Side-chain changes in an antibody Fv against human sialoadhesin

The target is an Ig-like C2-type domain of human sialoadhesin.

Target sequence: EGVRVILAPEAAVPEGAPITVTCADPAAHAPTLYTWYHNGRWLQEGPAASLSFLVATRAHAGAYSCQAQDAQGTRSSRPAALQ

Starting Fv, numbered sequentially along each chain: VH: EVQLVESGGGLVQPGGSLRLSCAASGFTLSDDQMNWVRQAPGKGLEWVGEIINTFVPGTTHYAESVKGRFTISRDDSKNSLYLQMNSLKTEDTAVYYCARTAYSEGGGRRRRTGFDPWGQGTTVTVSS VL: DIVMTQTPLSLSVTPGQPASISCKSSQSLTKGFGYTGLNWVLQKPGQSPQRLIYEVSNRDSGVPDRFSGSGSGTDFTLKISRVEAEDVGVYYCMQSFGYYTFGQGTKLEIK

A model of the two together, with the target as the first chain:
């Protein structure tokens, strides 16, 4: 239905493991601009729907949310917590 | 004053490697998103890649032309940005600039507005 | 990639006269409320590029008010109301909506 943050492989990962954080927007129309927030603070923006962290650290922990923006408007996710 | 100074350019043969450095002063480099941009002789500007700030460390993105061959990193203790270039090709010949992502802010949002400042550039020549 | 096309690629202007540079994008750069990812960069002879105009029409610090930007969607224009000798260089439009792409550049010279 709405924009969601998906954590892969799961929301709790050990230090050193890879993590992918994806802004899933079923209504997306290309091109889409993604804006990312970590713990409510602006993190980055760009065309990539995913953030990939090859080696997880404690600094990666926290709540991620995204906004997807295209010709149809702006859609925002609820936060998703990474452990 | 905010400054970026690149170094490490030189002549290298195709297939070779080179590491460029960018020393930042007047700001904490790890708090900002940083970029490499290049300019081939007589040509326009081409974005090479970026590394994001320390709030979520380690995320990089690259132009397709350099993906898999170039790696951006930084050393917070030296306030410096690096570009490791491997498997160099003649088309990689260019002046390489480091540049800080610039933003405009309003309504609780930040939007990218290009780069400010840019460094002075360092020249990489890839030829036999 | 979003392709940015500038015209003209070269301009020769008498001092004191106006100059105009067109930039067209292959996709609309005006998305969402209040955001247009079109910026202008100047590279003076022998110098590094520098930001000139951001978000269509906002002059960077220290940029004289004789520079103005306008446009929306896919069509954008940079104007210099009265060209001065210090304005020589190559002007690039660039989009910051996606990753970054630049126009080919417009070389401004004094007649």
């Amino acid at each position: 239905e709405g924009v969601r943050v998906i954590l892969a492989p799961e929301a709790a990962v050990p230090e050193g493991a890879p993590i992918t954080v994806t802004c899933a927007d079923p209504a997306a129309h290309a091109p889409t601009l993604y804006t990312w927030y970590h713990n409510g603070r602006w993190l980055q923006e760009g065309p990539a729907a995913s953030l990939s962290f090859l080696v997880a650290t404690r600094a990666h922990a926290g709540a991620y949310s995204c906004q997807a923006q295209d010709a149809q408007g702006t859609r925002s996710s609820r936060p998703a917590a990474l452990q | 004053e905010v400054q970026l100074v690149e170094s490490g350019g030189g002549l290298v043969q195709p297939g070779g490697s080179l590491r460029l450095s960018c020393a930042a002063s007047g700001f904490t480099l790890s708090d900002d998103q940083m970029n490499w941009v290049r300019q081939a002789p007589g040509k326009g500007l081409e974005w090479v890649g970026e590394i994001i700030n320390t709030f979520v460390p380690g995320t990089t993105h690259y132009a397709e032309s350099v993906k898999g061959r170039f790696t951006i990193s930084r050393d917070d203790s030296k306030n410096s940005l690096y570009l490791q270039m491997n498997s160099l090709k003649t088309e990689d010949t260019a002046v390489y600039y480091c540049a800080r992502t610039a933003y405009s802010e309003g309504g609780g949002r930040r939007r990218r507005t290009g780069f400010d400042p840019w460094g002075q550039g360092t020249t990489v020549t890839v030829s036999s | 990639d979003i392709v940015m096309t500038q015209t003209p690629l070269s301009l020769s202007v008498t001092p004191g006269q106006p100059a105009s540079i067109s930039c067209k994008s292959s996709q609309s750069l005006t998305k969402g409320f209040g955001y247009t990812g079109l910026n202008w960069v100047l590279q003076k002879p022998g110098q590094s590029p520098q930001r000139l105009i951001y978000e269509v029409s906002n002059r960077d610090s220290g940029v004289p008010d004789r520079f103005s930007g306008s446009g929306s969607g896919t069509d954008f224009t940079l104007k210099i109301s009265r060209v001065e000798a210090e304005d020589v260089g190559v002007y690039y439009c660039m989009q910051s909506f996606g990753y970054y792409t630049f126009g080919q550049g417009t070389k401004l010279e004094i007649k």

All structures and effects on binding here are a prediction model's estimates, not measurements.

1. Light tyrosine 99 changes to isoleucine. The starting design, which serves as the baseline, has no reliable pose, so its contacts are unknown. How does this variant's binding compare? Prediction: It binds more weakly. Its pose is also uncertain, leaving the loss unexplained.

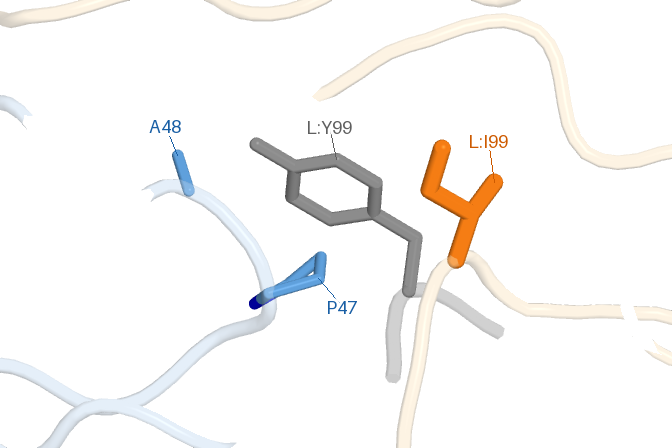
Light tyrosine 99 to isoleucine, with the old side chain gray, the new one orange, and target Pro47 and Ala48 blue. Dashes in these pictures mark polar contacts in a single prediction; the text counts only contacts that most of the models share.

2. Can changing heavy isoleucine 52, whose contacts are also unknown, to valine be regarded as beneficial? Prediction: No, it is inconsequential. The side chain is one carbon smaller, and the pose remains unsettled.

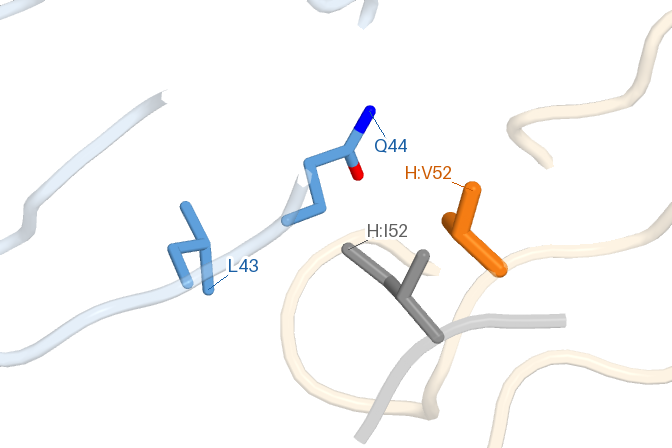
Heavy isoleucine 52 to valine, with target Leu43 and Gln44.

3. Heavy glutamine 33, likewise without known contacts, changes to tyrosine. Would this variant bind better or worse than the baseline? Prediction: Worse. There is no dependable pose to show why.

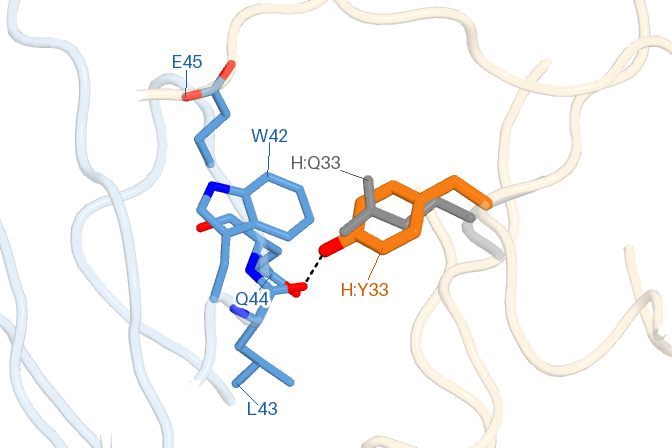
Heavy glutamine 33 to tyrosine, with target Trp42 through Glu45.

4. Light glycine 37 has no side chain and no established contacts. Does changing it to tyrosine improve recognition? Prediction: Yes, greatly, and this variant becomes the baseline. A credible pose emerges, with light Tyr37 resting against target Leu33 and hydrogen bonding to target Gln69. The ring probably supplies missing nonpolar surface while its hydroxyl reaches a polar partner.

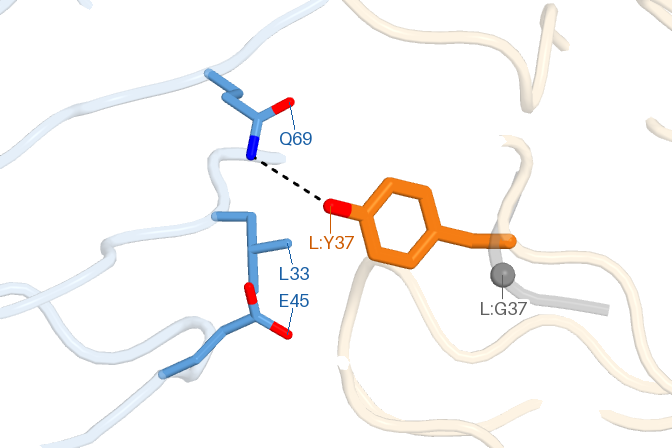
Light glycine 37 to tyrosine, with target Leu33, Glu45 and Gln69.

5. This variant changes heavy arginine 112 to asparagine, light glycine 98 to asparagine and light tyrosine 99 to valine. The arginine's backbone hydrogen bonds to target Glu45; the glycine grazes target Pro47, and the tyrosine lies against it. How does binding compare with the baseline? Prediction: It is far weaker. The pose becomes unreliable. Losing the ring against proline may contribute, but no single change can be blamed.

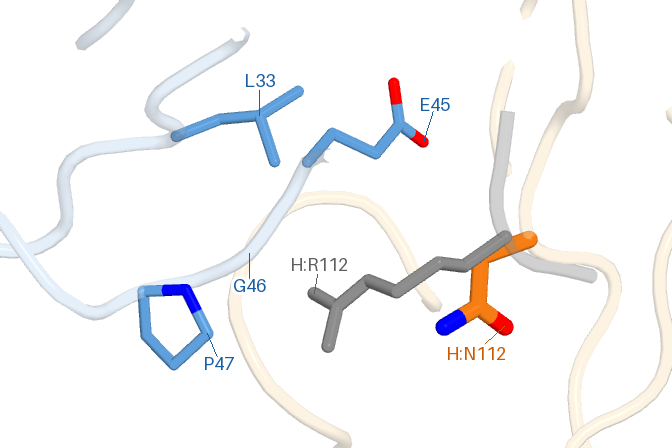
Heavy arginine 112 to asparagine, with target Leu33, Glu45, Gly46 and Pro47.

6. Heavy tyrosine 103 changes to methionine, heavy arginine 109 to valine and light glutamine 27 to leucine. The old residues respectively contact target Trp42, hydrogen bond to target Tyr37 and Gln67, and contact target Pro31. Is the combination beneficial? Prediction: No, it is strongly detrimental. No trustworthy pose remains. Valine's side chain cannot hydrogen bond and methionine has no ring, though the three effects cannot be separated.

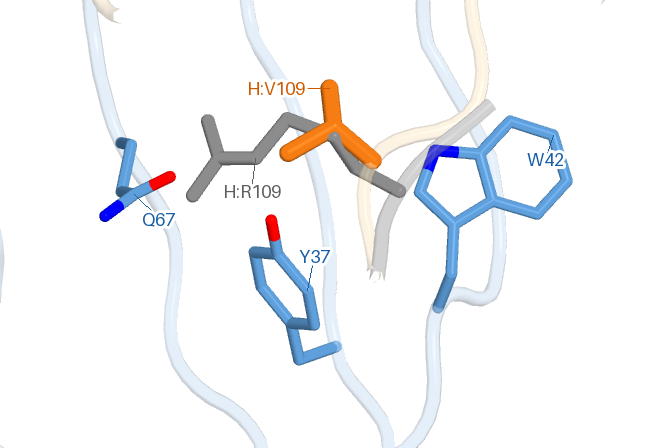
Heavy arginine 109 to valine, overlaid on the baseline pose, with target Tyr37, Trp42 and Gln67.

7. Heavy valine 56, which sits against target Phe53, changes to isoleucine. Would this variant bind the target better or worse than the baseline? Prediction: Neither; about the same, so valine stays. Isoleucine meets target Leu43, Gln44 and Leu51 instead, apparently trading one largely nonpolar contact area for another.

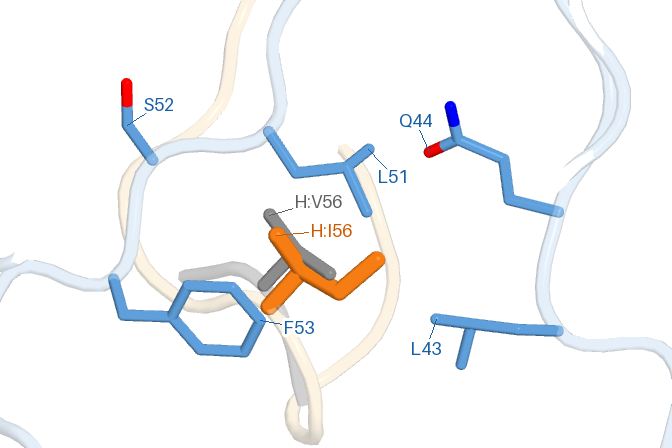
Heavy valine 56 to isoleucine, with target Leu43, Gln44, Leu51 and Phe53.

8. Heavy arginine 111 only brushes target Glu45. Does changing it to asparagine improve recognition? Prediction: No, recognition worsens. The faint contact persists, and the backbone of light Gly32 gains a hydrogen bond to target Gln69, so the contacts do not explain the decline.

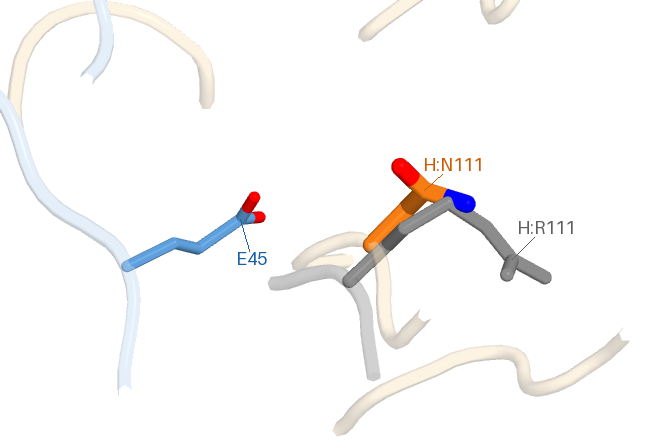
Heavy arginine 111 to asparagine, with target Glu45.

9. Heavy arginine 112, whose backbone bonds to target Glu45, changes to histidine. How does this variant bind relative to the baseline? Prediction: Far more weakly. It cannot be placed reliably on the target. Histidine offers the same backbone groups, which suggests that arginine's reach or positive charge matters beside the glutamate.

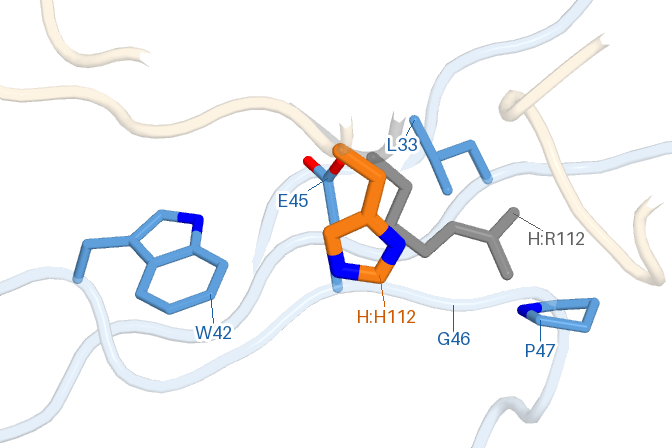
Heavy arginine 112 to histidine, with target Leu33, Trp42, Glu45 and Pro47.

10. Heavy proline 57 skims target Ser52 and Leu54. Can changing it to serine be regarded as beneficial? Prediction: Yes, and the variant becomes the baseline. Serine nestles against target Phe53 and Leu54 and hydrogen bonds to the latter's backbone, while heavy Arg112 gains a salt bridge with target Glu45. A small hydroxyl group probably suits this accessible backbone, to which proline cannot donate a hydrogen bond.

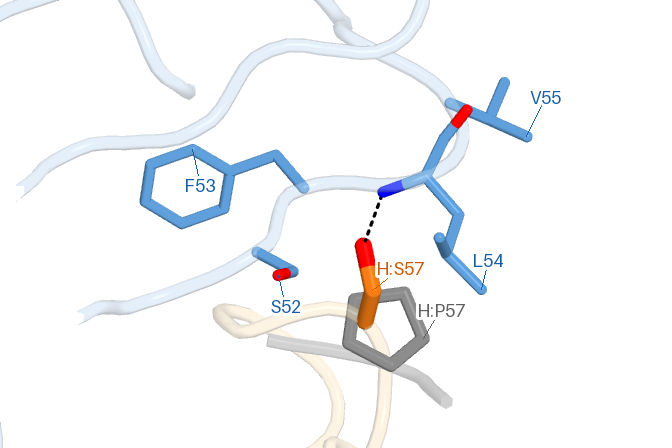
Heavy proline 57 to serine, with target Ser52 through Val55.

11. Heavy arginine 110, which lies against target Trp42, changes to lysine. Would this variant bind better or worse than the baseline? Prediction: About the same, and the baseline stands. Lysine keeps the contact, presumably because either long side chain can lie along the ring. Heavy Arg109 adds packing and a hydrogen bond with target Thr35, to no evident benefit.

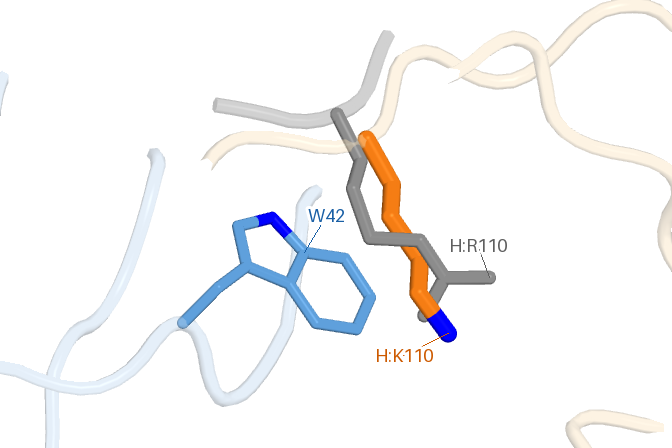
Heavy arginine 110 to lysine, with target Trp42.

12. Heavy arginine 111, light glycine 32 and light tyrosine 37 all change to asparagine. The arginine grazes target Glu45, the glycine grazes target Gln69 and Thr74, and the tyrosine engages target Leu33 and Gln69. Does recognition improve? Prediction: No, it is essentially unaffected, and the changes are not kept. Heavy Asn111 and light Asn37 scarcely reach target Glu45, heavy Arg112 loses its backbone bond there, and light Phe33 leaves target Gln67 and Thr74. However, light Asn32 hydrogen bonds to target Gln67, the backbones of light Thr30 and Asn32 bond to target Gln69, and light Lys31 meets target Leu33 and forms a salt bridge with target Glu45. These gains plausibly offset the losses.

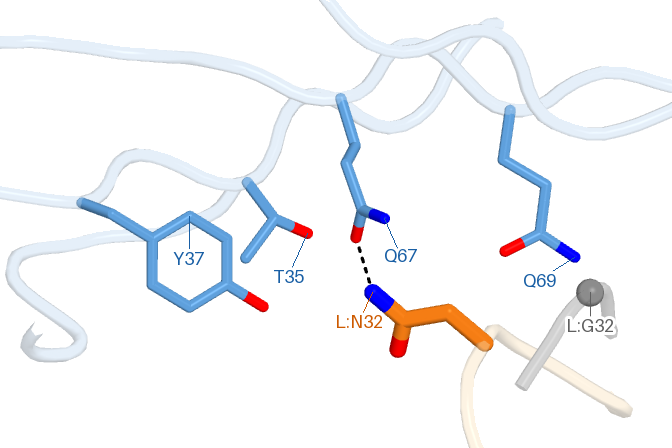
Light glycine 32 to asparagine, with the baseline overlaid on the variant's pose, near target Thr35, Tyr37, Gln67 and Gln69.

13. Light lysine 31, in marginal contact with target Gln69, Asp70 and Ala71, changes to threonine. How does binding compare? Prediction: It is tighter, making this the baseline. Threonine fits against target Gln69 and hydrogen bonds to it, while light Tyr37 switches its bond to target Glu45 and packs there. Satisfying both polar partners seems to outweigh the lost contacts of heavy Val56 with target Leu43 and light Phe97 with target Thr32.

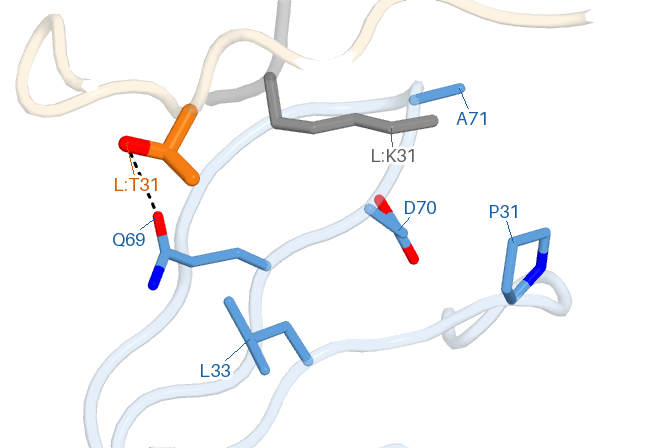
Light lysine 31 to threonine, with target Gln69, Asp70 and Ala71.

14. Heavy isoleucine 52 changes to leucine, heavy valine 56 to leucine and heavy arginine 110 to lysine. The first touches target Gln44, the second target Leu51 and Phe53, and the third holds target Trp42 by packing and a backbone hydrogen bond. Would the variant bind better or worse? Prediction: Better, and all three changes enter the baseline. Those contacts persist and heavy Leu56 adds target Leu43 and Gln44, although heavy His61 leaves target Ala48. Fuller coverage of the nonpolar patch is a plausible cause, but neither leucine is tested alone.

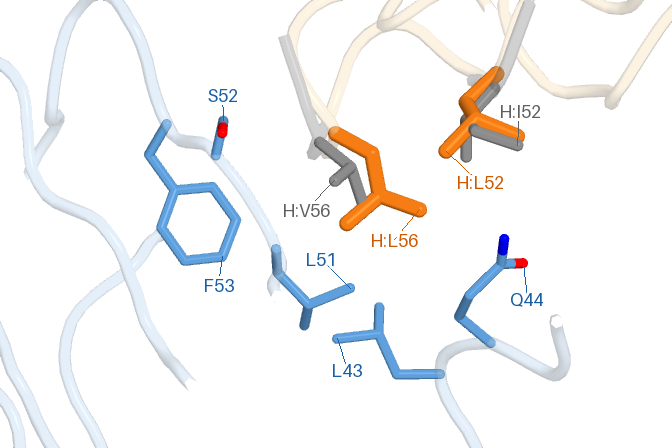
Heavy valine 56 and isoleucine 52 to leucine, with target Leu43, Gln44, Leu51 and Phe53.

15. Heavy lysine 110 rests on target Trp42 and bonds to it through its own backbone. Does changing it to glutamate improve recognition? Prediction: No, recognition is about the same, and lysine stays. Both interactions survive, suggesting that charge matters little here. Heavy Phe55 and Leu56 lose contact with target His38 and Leu43, respectively, without apparent cost.

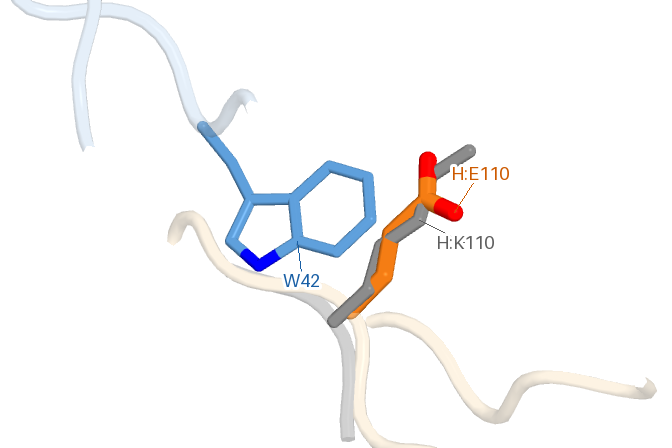
Heavy lysine 110 to glutamate, with target Trp42.

16. Heavy arginine 109, which hydrogen bonds to target Tyr37 and Gln67, changes to lysine. How does this variant bind? Prediction: Much as the baseline does, so arginine stays. Lysine makes both bonds, so another long donor apparently suffices.

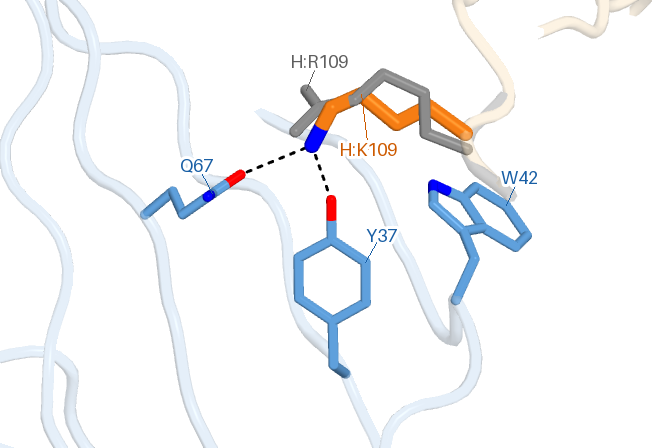
Heavy arginine 109 to lysine, with target Tyr37, Trp42 and Gln67.

17. Heavy serine 57 hydrogen bonds to the backbone of target Ser52 and Leu54 and sits against the latter. Is changing it back to proline beneficial? Prediction: No, it is detrimental. Proline makes only glancing contact with target Ser52 through Val55 and His60, and the missing hydrogen bonds probably account for the loss.

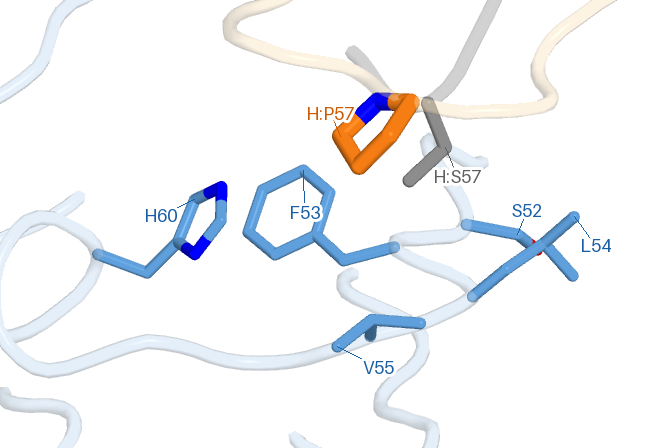
Heavy serine 57 to proline, with target Ser52 through Val55 and His60.

Variant 14 is the best overall, with a confidently modelled interface and far better predicted binding than the start. It carries light Thr31 and Tyr37 and heavy Leu52, Leu56, Ser57 and Lys110.

Final sequence: VH: EVQLVESGGGLVQPGGSLRLSCAASGFTLSDDQMNWVRQAPGKGLEWVGEILNTFLSGTTHYAESVKGRFTISRDDSKNSLYLQMNSLKTEDTAVYYCARTAYSEGGGRKRRTGFDPWGQGTTVTVSS VL: DIVMTQTPLSLSVTPGQPASISCKSSQSLTTGFGYTYLNWVLQKPGQSPQRLIYEVSNRDSGVPDRFSGSGSGTDFTLKISRVEAEDVGVYYCMQSFGYYTFGQGTKLEIK

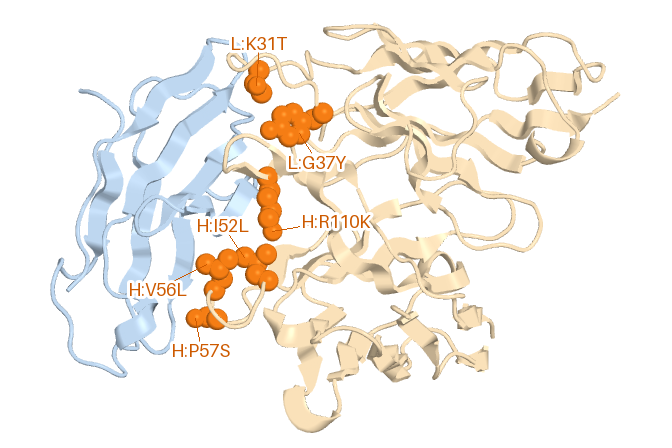
The final complex, with the target pale blue, the binder pale orange and side chains that differ from the start as orange spheres.

On the light chain, the predictions favor tyrosine at 37, spanning target Leu33 and Glu45, and a short polar residue at 31 for target Gln69. Light Gln27, Phe33, Phe97 and Tyr99 add packing around target Pro31, Gln67, Leu33 and Pro47, respectively.

On the heavy chain, they favor nonpolar residues at 52, 55 and 56 over target Leu43, Gln44, Leu51 and Phe53, with serine at 57 bonding to the neighboring target backbone. They also favor arginine at 112 for target Glu45 and a long donor at 109 for target Tyr37 and Gln67. Target Trp42 is covered by heavy Tyr103 and heavy position 110, which tolerates either charge.

The predictions argue against proline at heavy 57, histidine at heavy 112, asparagine alone at heavy 111 and glycine at light 37. Giving up several established contacts at once is also disfavored, unless neighboring residues supply replacements.